Mutating an antibody Fv against a DUF4911 domain protein

The target was a DUF4911 domain-containing protein from Saganbacteria, possibly a single domain of it. Its site was mostly helical, with aromatic side chains bordered by charged ones. All structures and binding outcomes here came from computational prediction, and none was measured.

Target sequence: MKNSIDYYIKVPAKDIHFWCPFFEAFEGMLVLRTPNPPEGEIGILHISVSPDFKEQFEGEVKKHGLEFTNI

Starting Fv: VH: QVQLVESGPALVKPTQTLTLTCSFSGFSLSDSEIGISWIRQPPGKALEWLALITSFDGKSYSSSLKTRLTISKDTSKSQVVLTMTNMDPVDTATYYCARLIINFETRSFYLDLWGRGTLVTVSS VL: QPVLTQPPSASGTPGQRVTISCSGSSSFIEYSPISWYQQVPGTAPKLLIYGNSNRASGVPDRFSGSKSATSASLAISGLQSEDEADYYCAAFDGSGSRETVFGGGTKLTVL

Folding the sequences together gives this model.
Amino acid sequence: MKNSIDYYIKVPAKDIHFWCPFFEAFEGMLVLRTPNPPEGEIGILHISVSPDFKEQFEGEVKKHGLEFTNI
Amino acid sequence: QVQLVESGPALVKPTQTLTLTCSFSGFSLSDSEIGISWIRQPPGKALEWLALITSFDGKSYSSSLKTRLTISKDTSKSQVVLTMTNMDPVDTATYYCARLIINFETRSFYLDLWGRGTLVTVSS
Amino acid sequence: QPVLTQPPSASGTPGQRVTISCSGSSSFIEYSPISWYQQVPGTAPKLLIYGNSNRASGVPDRFSGSKSATSASLAISGLQSEDEADYYCAAFDGSGSRETVFGGGTKLTVL
């Protein structure tokens, strides 16, 4: 994916089994890059998003009460 | 009324390609929290999951059958289509489509409504 | 691919409480919410329980689900003759194959 936008999202480690497949279901619009097991109680999802999907993606994150992070 | 109905041939010859259509009403695949799965059940045997497609066109296939399966949707027709190549007598089963719910409160994926199923017999 | 294991059969008499187990590896069971389906002979499966313990709409409260670290259970209290059916547990393998995994099913006989 070229010209992608990188996002980092904090999720509870126990919920990674739900959020990873949820975000991976967006064909051609984003790529999830955090397959590693979480360290501690907080997991970080690294998601690269197509510019055309930016607003829809940010809307999905806010809709579900997820928080972006700078790390 | 939420409803799903499977349609396709009742009899298929070995090596042929099976095409099944799931026609649904009372909901739309433009919602972010749902999808359609296909499941089959050979006579007298357990349920076997085949594939899913979500409202965002995300797809997943049974690891053992993925080279033979293709799933697609036509949101304007409220239909999902499953294609399975190279049919064999062991593929004789009742084929179901079911609505996949993505539940954010329980962090779960489950099948809340099933079609009645369609029996497909593979015989020469 | 993870595996969910159920006893092949269970039985009880009307009015009794029956429990059907669903087991798997601790790494799969602990993080994967379990759903339960009832299949009356000759009919399509019907959702009973989702998210380990939530009853689907229209399901009587005598059906209940629970989960521990290594297994899940479906309990049926006040057993009735119409409860005679096959019961399947299932979970979505969200960290692995992205497949719904079904147990092998349990045939419940009401004596």

Numbering is sequential along each chain. Binder residues carry a VH or VL label, and unlabelled residues are the target's.

In the starting model, CDR-H3 gathered VH I102, VH F104, VH R107 and VH F109 around F18. CDR-H2 lay against A25 and F26, CDR-L1 against K14, and CDR-L3 against P21. Salt bridges joined VH E33 to K63, VH R107 to D15, and VL R98 to E24. Each candidate was built from and compared with the reference, meaning the best design up to that point.

Predicted affinity after VH S32T/F56L and VL Y31F was about unchanged. VH T32 only grazed F22, E60 and K63, as serine had. VH L56 kept the packing on F26 and added A25, while VL F31 stayed on K14 and made a backbone hydrogen bond to H17. The starting design remained the reference.

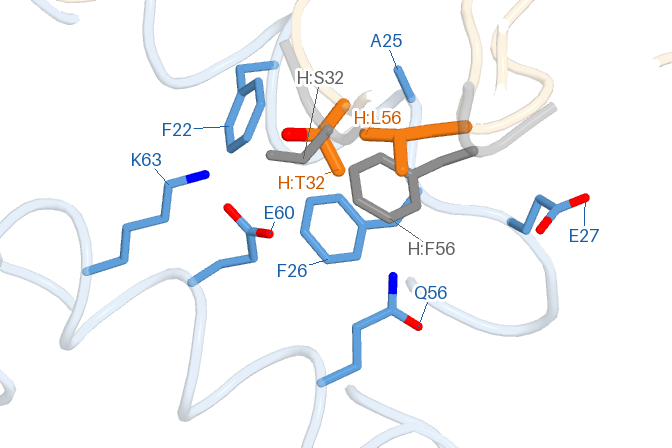
VH F56L and VH S32T near target F22, A25, F26, E60 and K63, with old side chains gray, new ones orange and target residues blue. The close-ups each come from a single predicted structure, whose polar contacts are dashed; only those that persist from model to model count as bonds in the text.

After VH G58F/R107K/S108Y, the binder was predicted to bind much as before, so the reference stayed. The pose shifted, and VH F58 packed on P21 and E24 in place of glycine's backbone hydrogen bond with A25. VH K107 lost the D15 salt bridge but added contacts with W19 and H17, and VH Y108 found no lasting partner. Gains and losses may have cancelled.

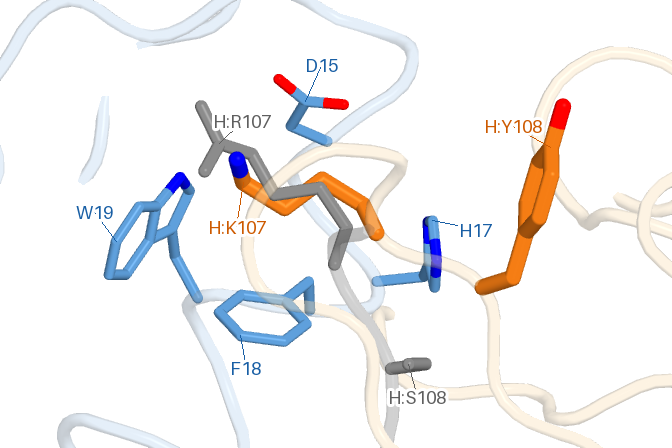
VH R107K/S108Y with target D15, H17, F18 and W19.

With VL Y31M in place, the modelled binder appeared to match the reference, and the mutation was not kept. Tyrosine's packing on K14 gave way to a backbone hydrogen bond to H17, suggesting that this CDR-L1 position did not need a ring.

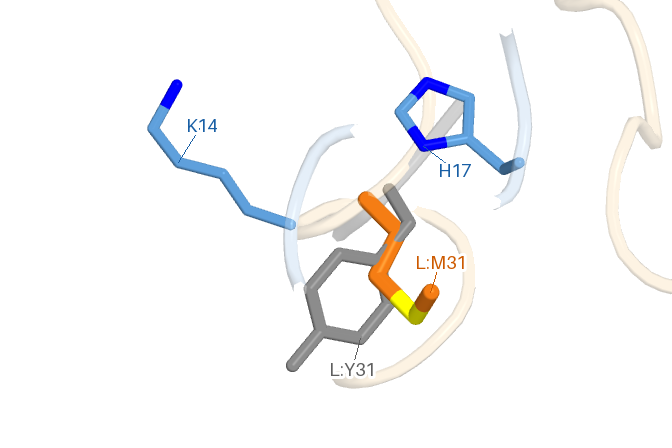
VL Y31M beside target K14 and H17.

When VH S32Q was applied, binding was predicted to strengthen, and this candidate became the reference. Serine had only brushed the target, and glutamine made no steady contact. Its CDR-H1 neighbour VH E33, however, gained packing on F22 and a hydrogen bond to H64, while nearing the like-charged E60. The benefit may therefore have been indirect.

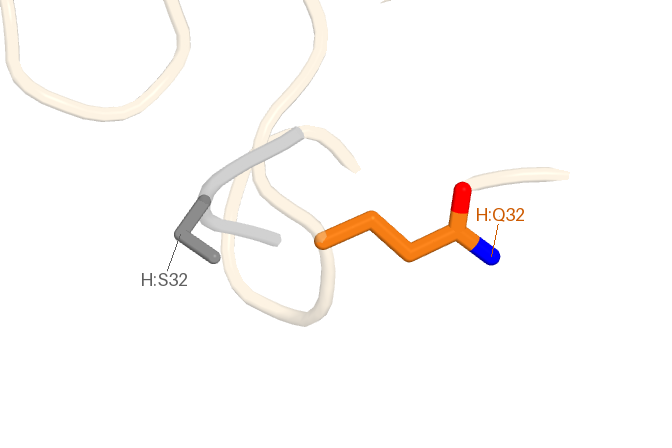
VH S32Q, with the old binder laid onto the new pose.

For this binder, VH F56T/N103D/F104P helped predicted binding, and all three were carried forward. VH T56 kept only F26 among phenylalanine's packing partners but hydrogen bonded to the A25 backbone, as a small hydroxyl side chain can. VH P104 held F18 and H64 while releasing W19 and F22, and VH I102 picked up F22. VH D103 remained marginal. Proline may have stiffened CDR-H3, though no mutation could be credited alone.

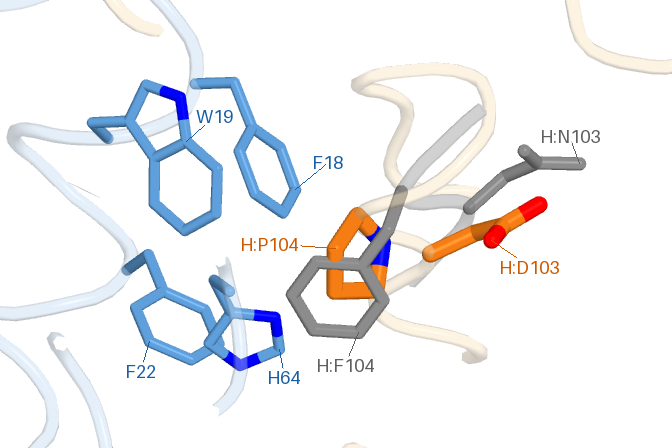
VH N103D/F104P with target F18, W19, F22 and H64.

Computed affinity after VH D103E was essentially the same, and the reference kept aspartate. Either acid only skimmed F18, so the extra methylene probably had little to act on.

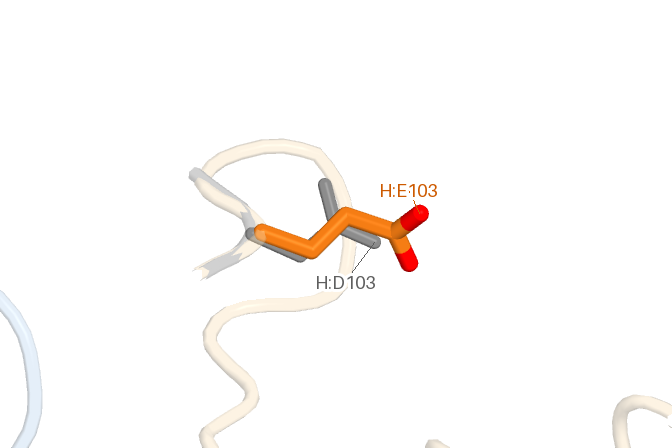
Close-up of VH D103E.

After VH F109A, the binder was expected to bind far more loosely, and the candidate was dropped. The phenylalanine had packed on F18 and P21, and with alanine the Fv could not be placed reliably. A methyl group presumably could not fill the space left by the ring.

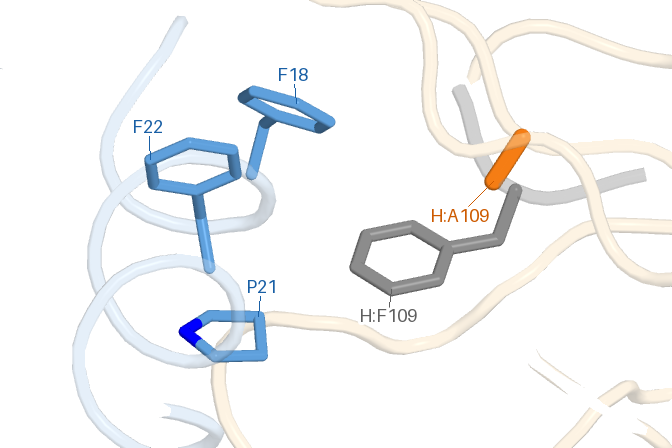
VH F109A laid onto the earlier pose, with target F18, P21 and F22.

With VL I29F/Y31N/S95T in place, the binder was predicted to outbind the reference, and replaced it. VL N31 packed on H17 instead of K14 and kept the backbone hydrogen bond to H17. VL T95 also packed on that histidine, which serine had scarcely reached. VL F29, like isoleucine, made no stable contact, while VH T56 gained a backbone hydrogen bond with E27. Closer enclosure of H17 was a plausible reason for the joint gain.

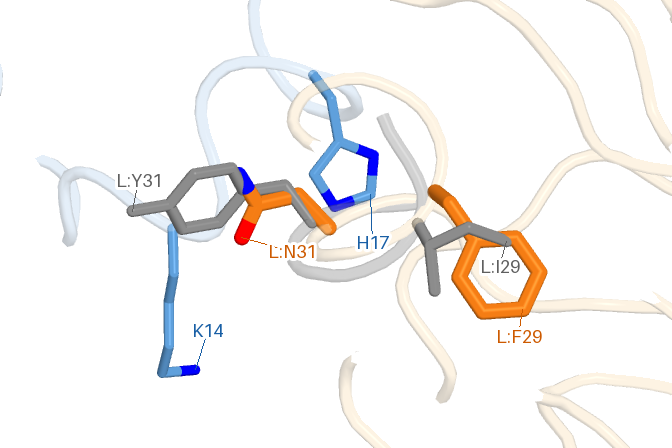
VL I29F/Y31N with target K14 and H17.

When VH F109L and VL N31D/G94R were applied, modelled binding weakened greatly, and the set was discarded. No dependable pose emerged. The mutations removed the ring on F18 and P21, put an acid beside H17, and replaced a glycine near H17 and P21 with bulky arginine. Any of these could have contributed.

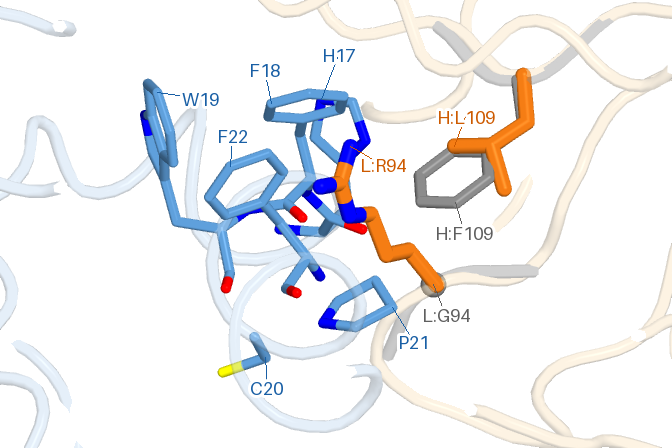
VL G94R and VH F109L laid onto the earlier pose, with target residues H17 through F22.

For this binder, VH Q32S/T56F with VL N31Y hindered predicted binding, so these returns to starting residues were not kept. VH Q32 had by now acquired a hydrogen bond to K63, which serine exchanged for one to E60 and packing on F26. VH F56 packed on F26, M29 and Q56 but lost the hydrogen bonds with A25 and E27. VL Y31 contacted H17 as asparagine had. The added packing apparently did not repay the lost polar contacts.

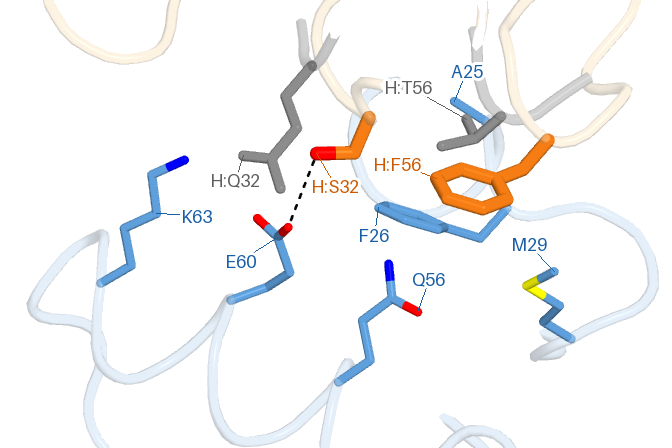
VH Q32S/T56F with target A25, F26, M29, Q56, E60 and K63.

Predicted affinity after VL P33T was reduced, and proline stayed. Its ring had rested on H17, which threonine hardly reached, and the bond from VH Q32 to K63 also disappeared. Proline may have supplied both packing and a useful CDR-L1 shape.

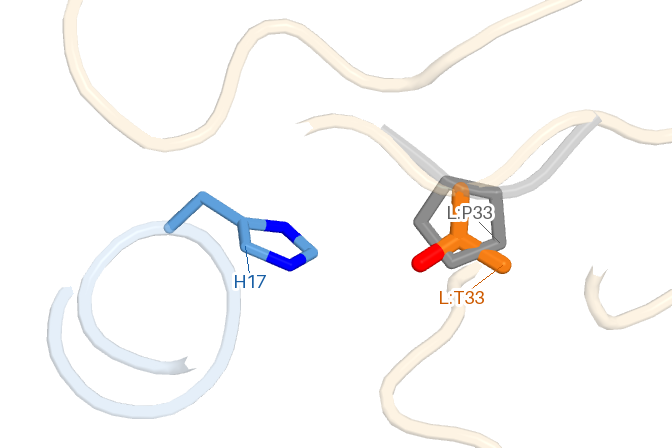
VL P33T beside target H17.

After VH R107V and VL N31L/R98H, the binder was predicted to bind much more loosely, and was set aside. VH V107 still packed on D15 and F18, and VL H98 hydrogen bonded to E24, but both salt bridges were gone. VL L31 lost its packing on H17, and CDR-H2 lost backbone-to-backbone bonds with A25 and E27. Lost charge pairing was a likely contributor, though it was not isolated.

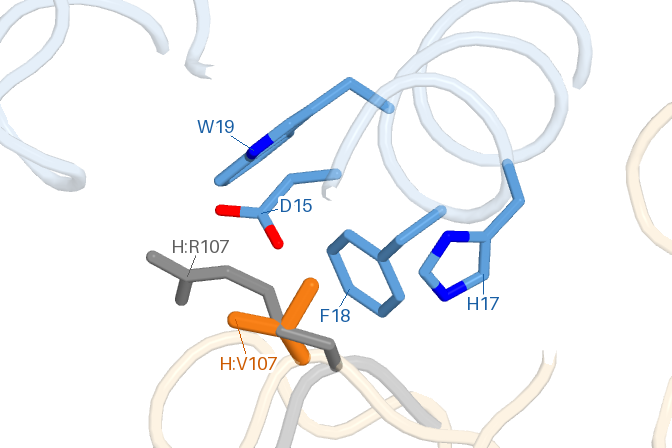
VH R107V with target D15, H17, F18 and W19.

With VL R98I in place, the modelled binder fell far short of the reference, which was retained. Isoleucine preserved the packing on P21 but could not form arginine's salt bridge with E24. Contacts from VH Q32 to K63 and VL T95 to H17 lapsed too. This single mutation suggested that hydrophobic contact alone was insufficient here.

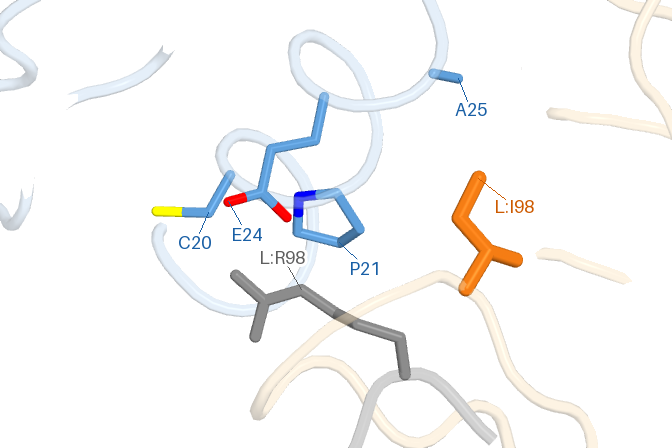
VL R98I with target C20, P21, E24 and A25.

When VH D103S/R107H and VL G94Y were applied, computed binding weakened sharply, and the reference stood. With no trustworthy pose, the new contacts were unknown. Mostly neutral histidine would be a poor substitute for arginine opposite D15, and tyrosine might have crowded the glycine's place near H17 and P21. VH D103 had made little contact.

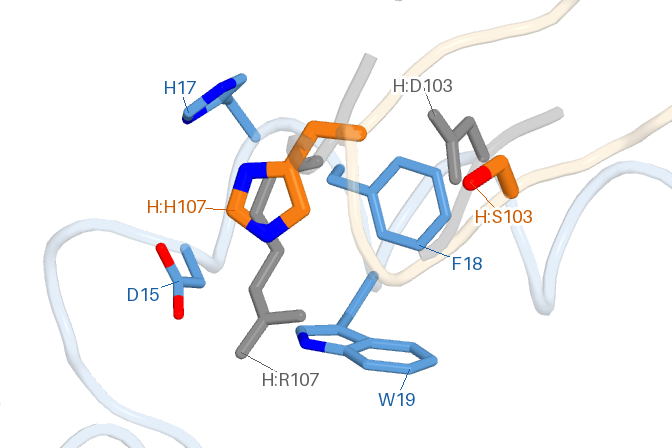
VH D103S/R107H with target D15, H17, F18 and W19.

For this binder, VH F109Y helped predicted binding and entered the reference. Tyrosine kept the ring's packing on F18 and P21 and added hydrogen bonds to the backbone of F18 and F22. Taken with the alanine and leucine candidates, this suggested a place suited to an aromatic ring, with backbone partners in reach of a hydroxyl.

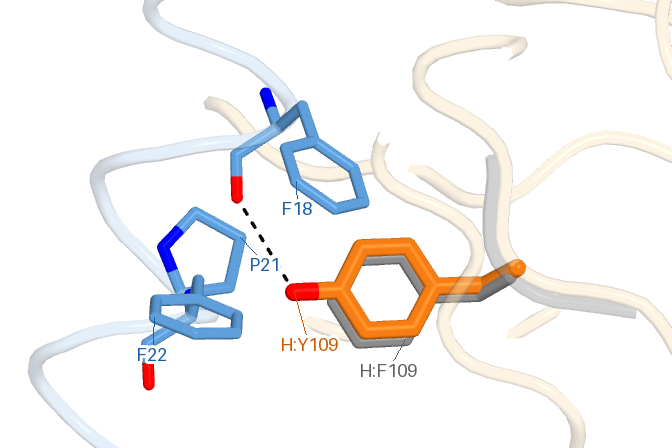
VH F109Y with target F18, P21 and F22.

Expected affinity after VH R107K and VL P33D/G94P was greatly reduced, and the candidate was dropped. The model settled on no convincing pose. Previously, VH R107 had paired with D15, VL P33 had packed on H17, and VL G94 had lain near H17 and P21. Lysine had been tolerated in an earlier combination, so the VL mutations, both able to reshape a loop, were the likelier causes.

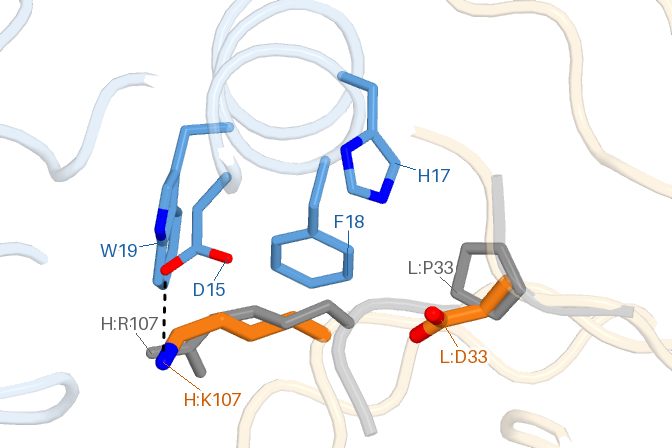
VH R107K and VL P33D with target D15, H17, F18 and W19.

The best design carried VH S32Q/F56T/N103D/F104P/F109Y and VL I29F/Y31N/S95T. It was predicted to bind far better than the start, with a confidently modelled interface.

Final Fv: VH: QVQLVESGPALVKPTQTLTLTCSFSGFSLSDQEIGISWIRQPPGKALEWLALITSTDGKSYSSSLKTRLTISKDTSKSQVVLTMTNMDPVDTATYYCARLIIDPETRSYYLDLWGRGTLVTVSS VL: QPVLTQPPSASGTPGQRVTISCSGSSSFFENSPISWYQQVPGTAPKLLIYGNSNRASGVPDRFSGSKSATSASLAISGLQSEDEADYYCAAFDGTGSRETVFGGGTKLTVL

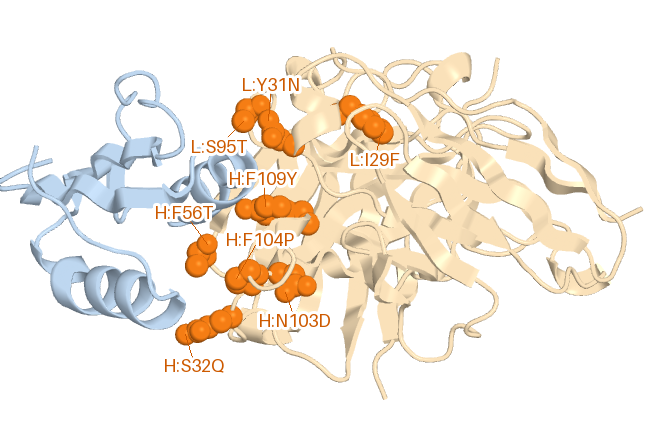
The whole final complex, with the target pale blue, the binder pale orange and side chains that differ from the start as orange spheres.

Overall, the predictions favored covering F18, P21 and F22 with an aromatic residue at VH 109, preferably tyrosine, supported by VH I102, VH P104 and VL F92. Around this patch they favored arginine at VL 98 opposite E24 and, less certainly, at VH 107 opposite D15. VH Q32 and VH E33 supplied polar partners for K63 and H64. VH T56 bonded to the backbone of A25 and E27, while VL N31, VL P33 and VL T95 surrounded H17, although the threonines and asparagine were adopted only within groups. The predictions argued against removing the VH 109 ring, the VL 98 charge or the VL 33 proline. Replacing VL G94 also looked risky: every candidate that did so lost its reliable pose, though each carried other mutations.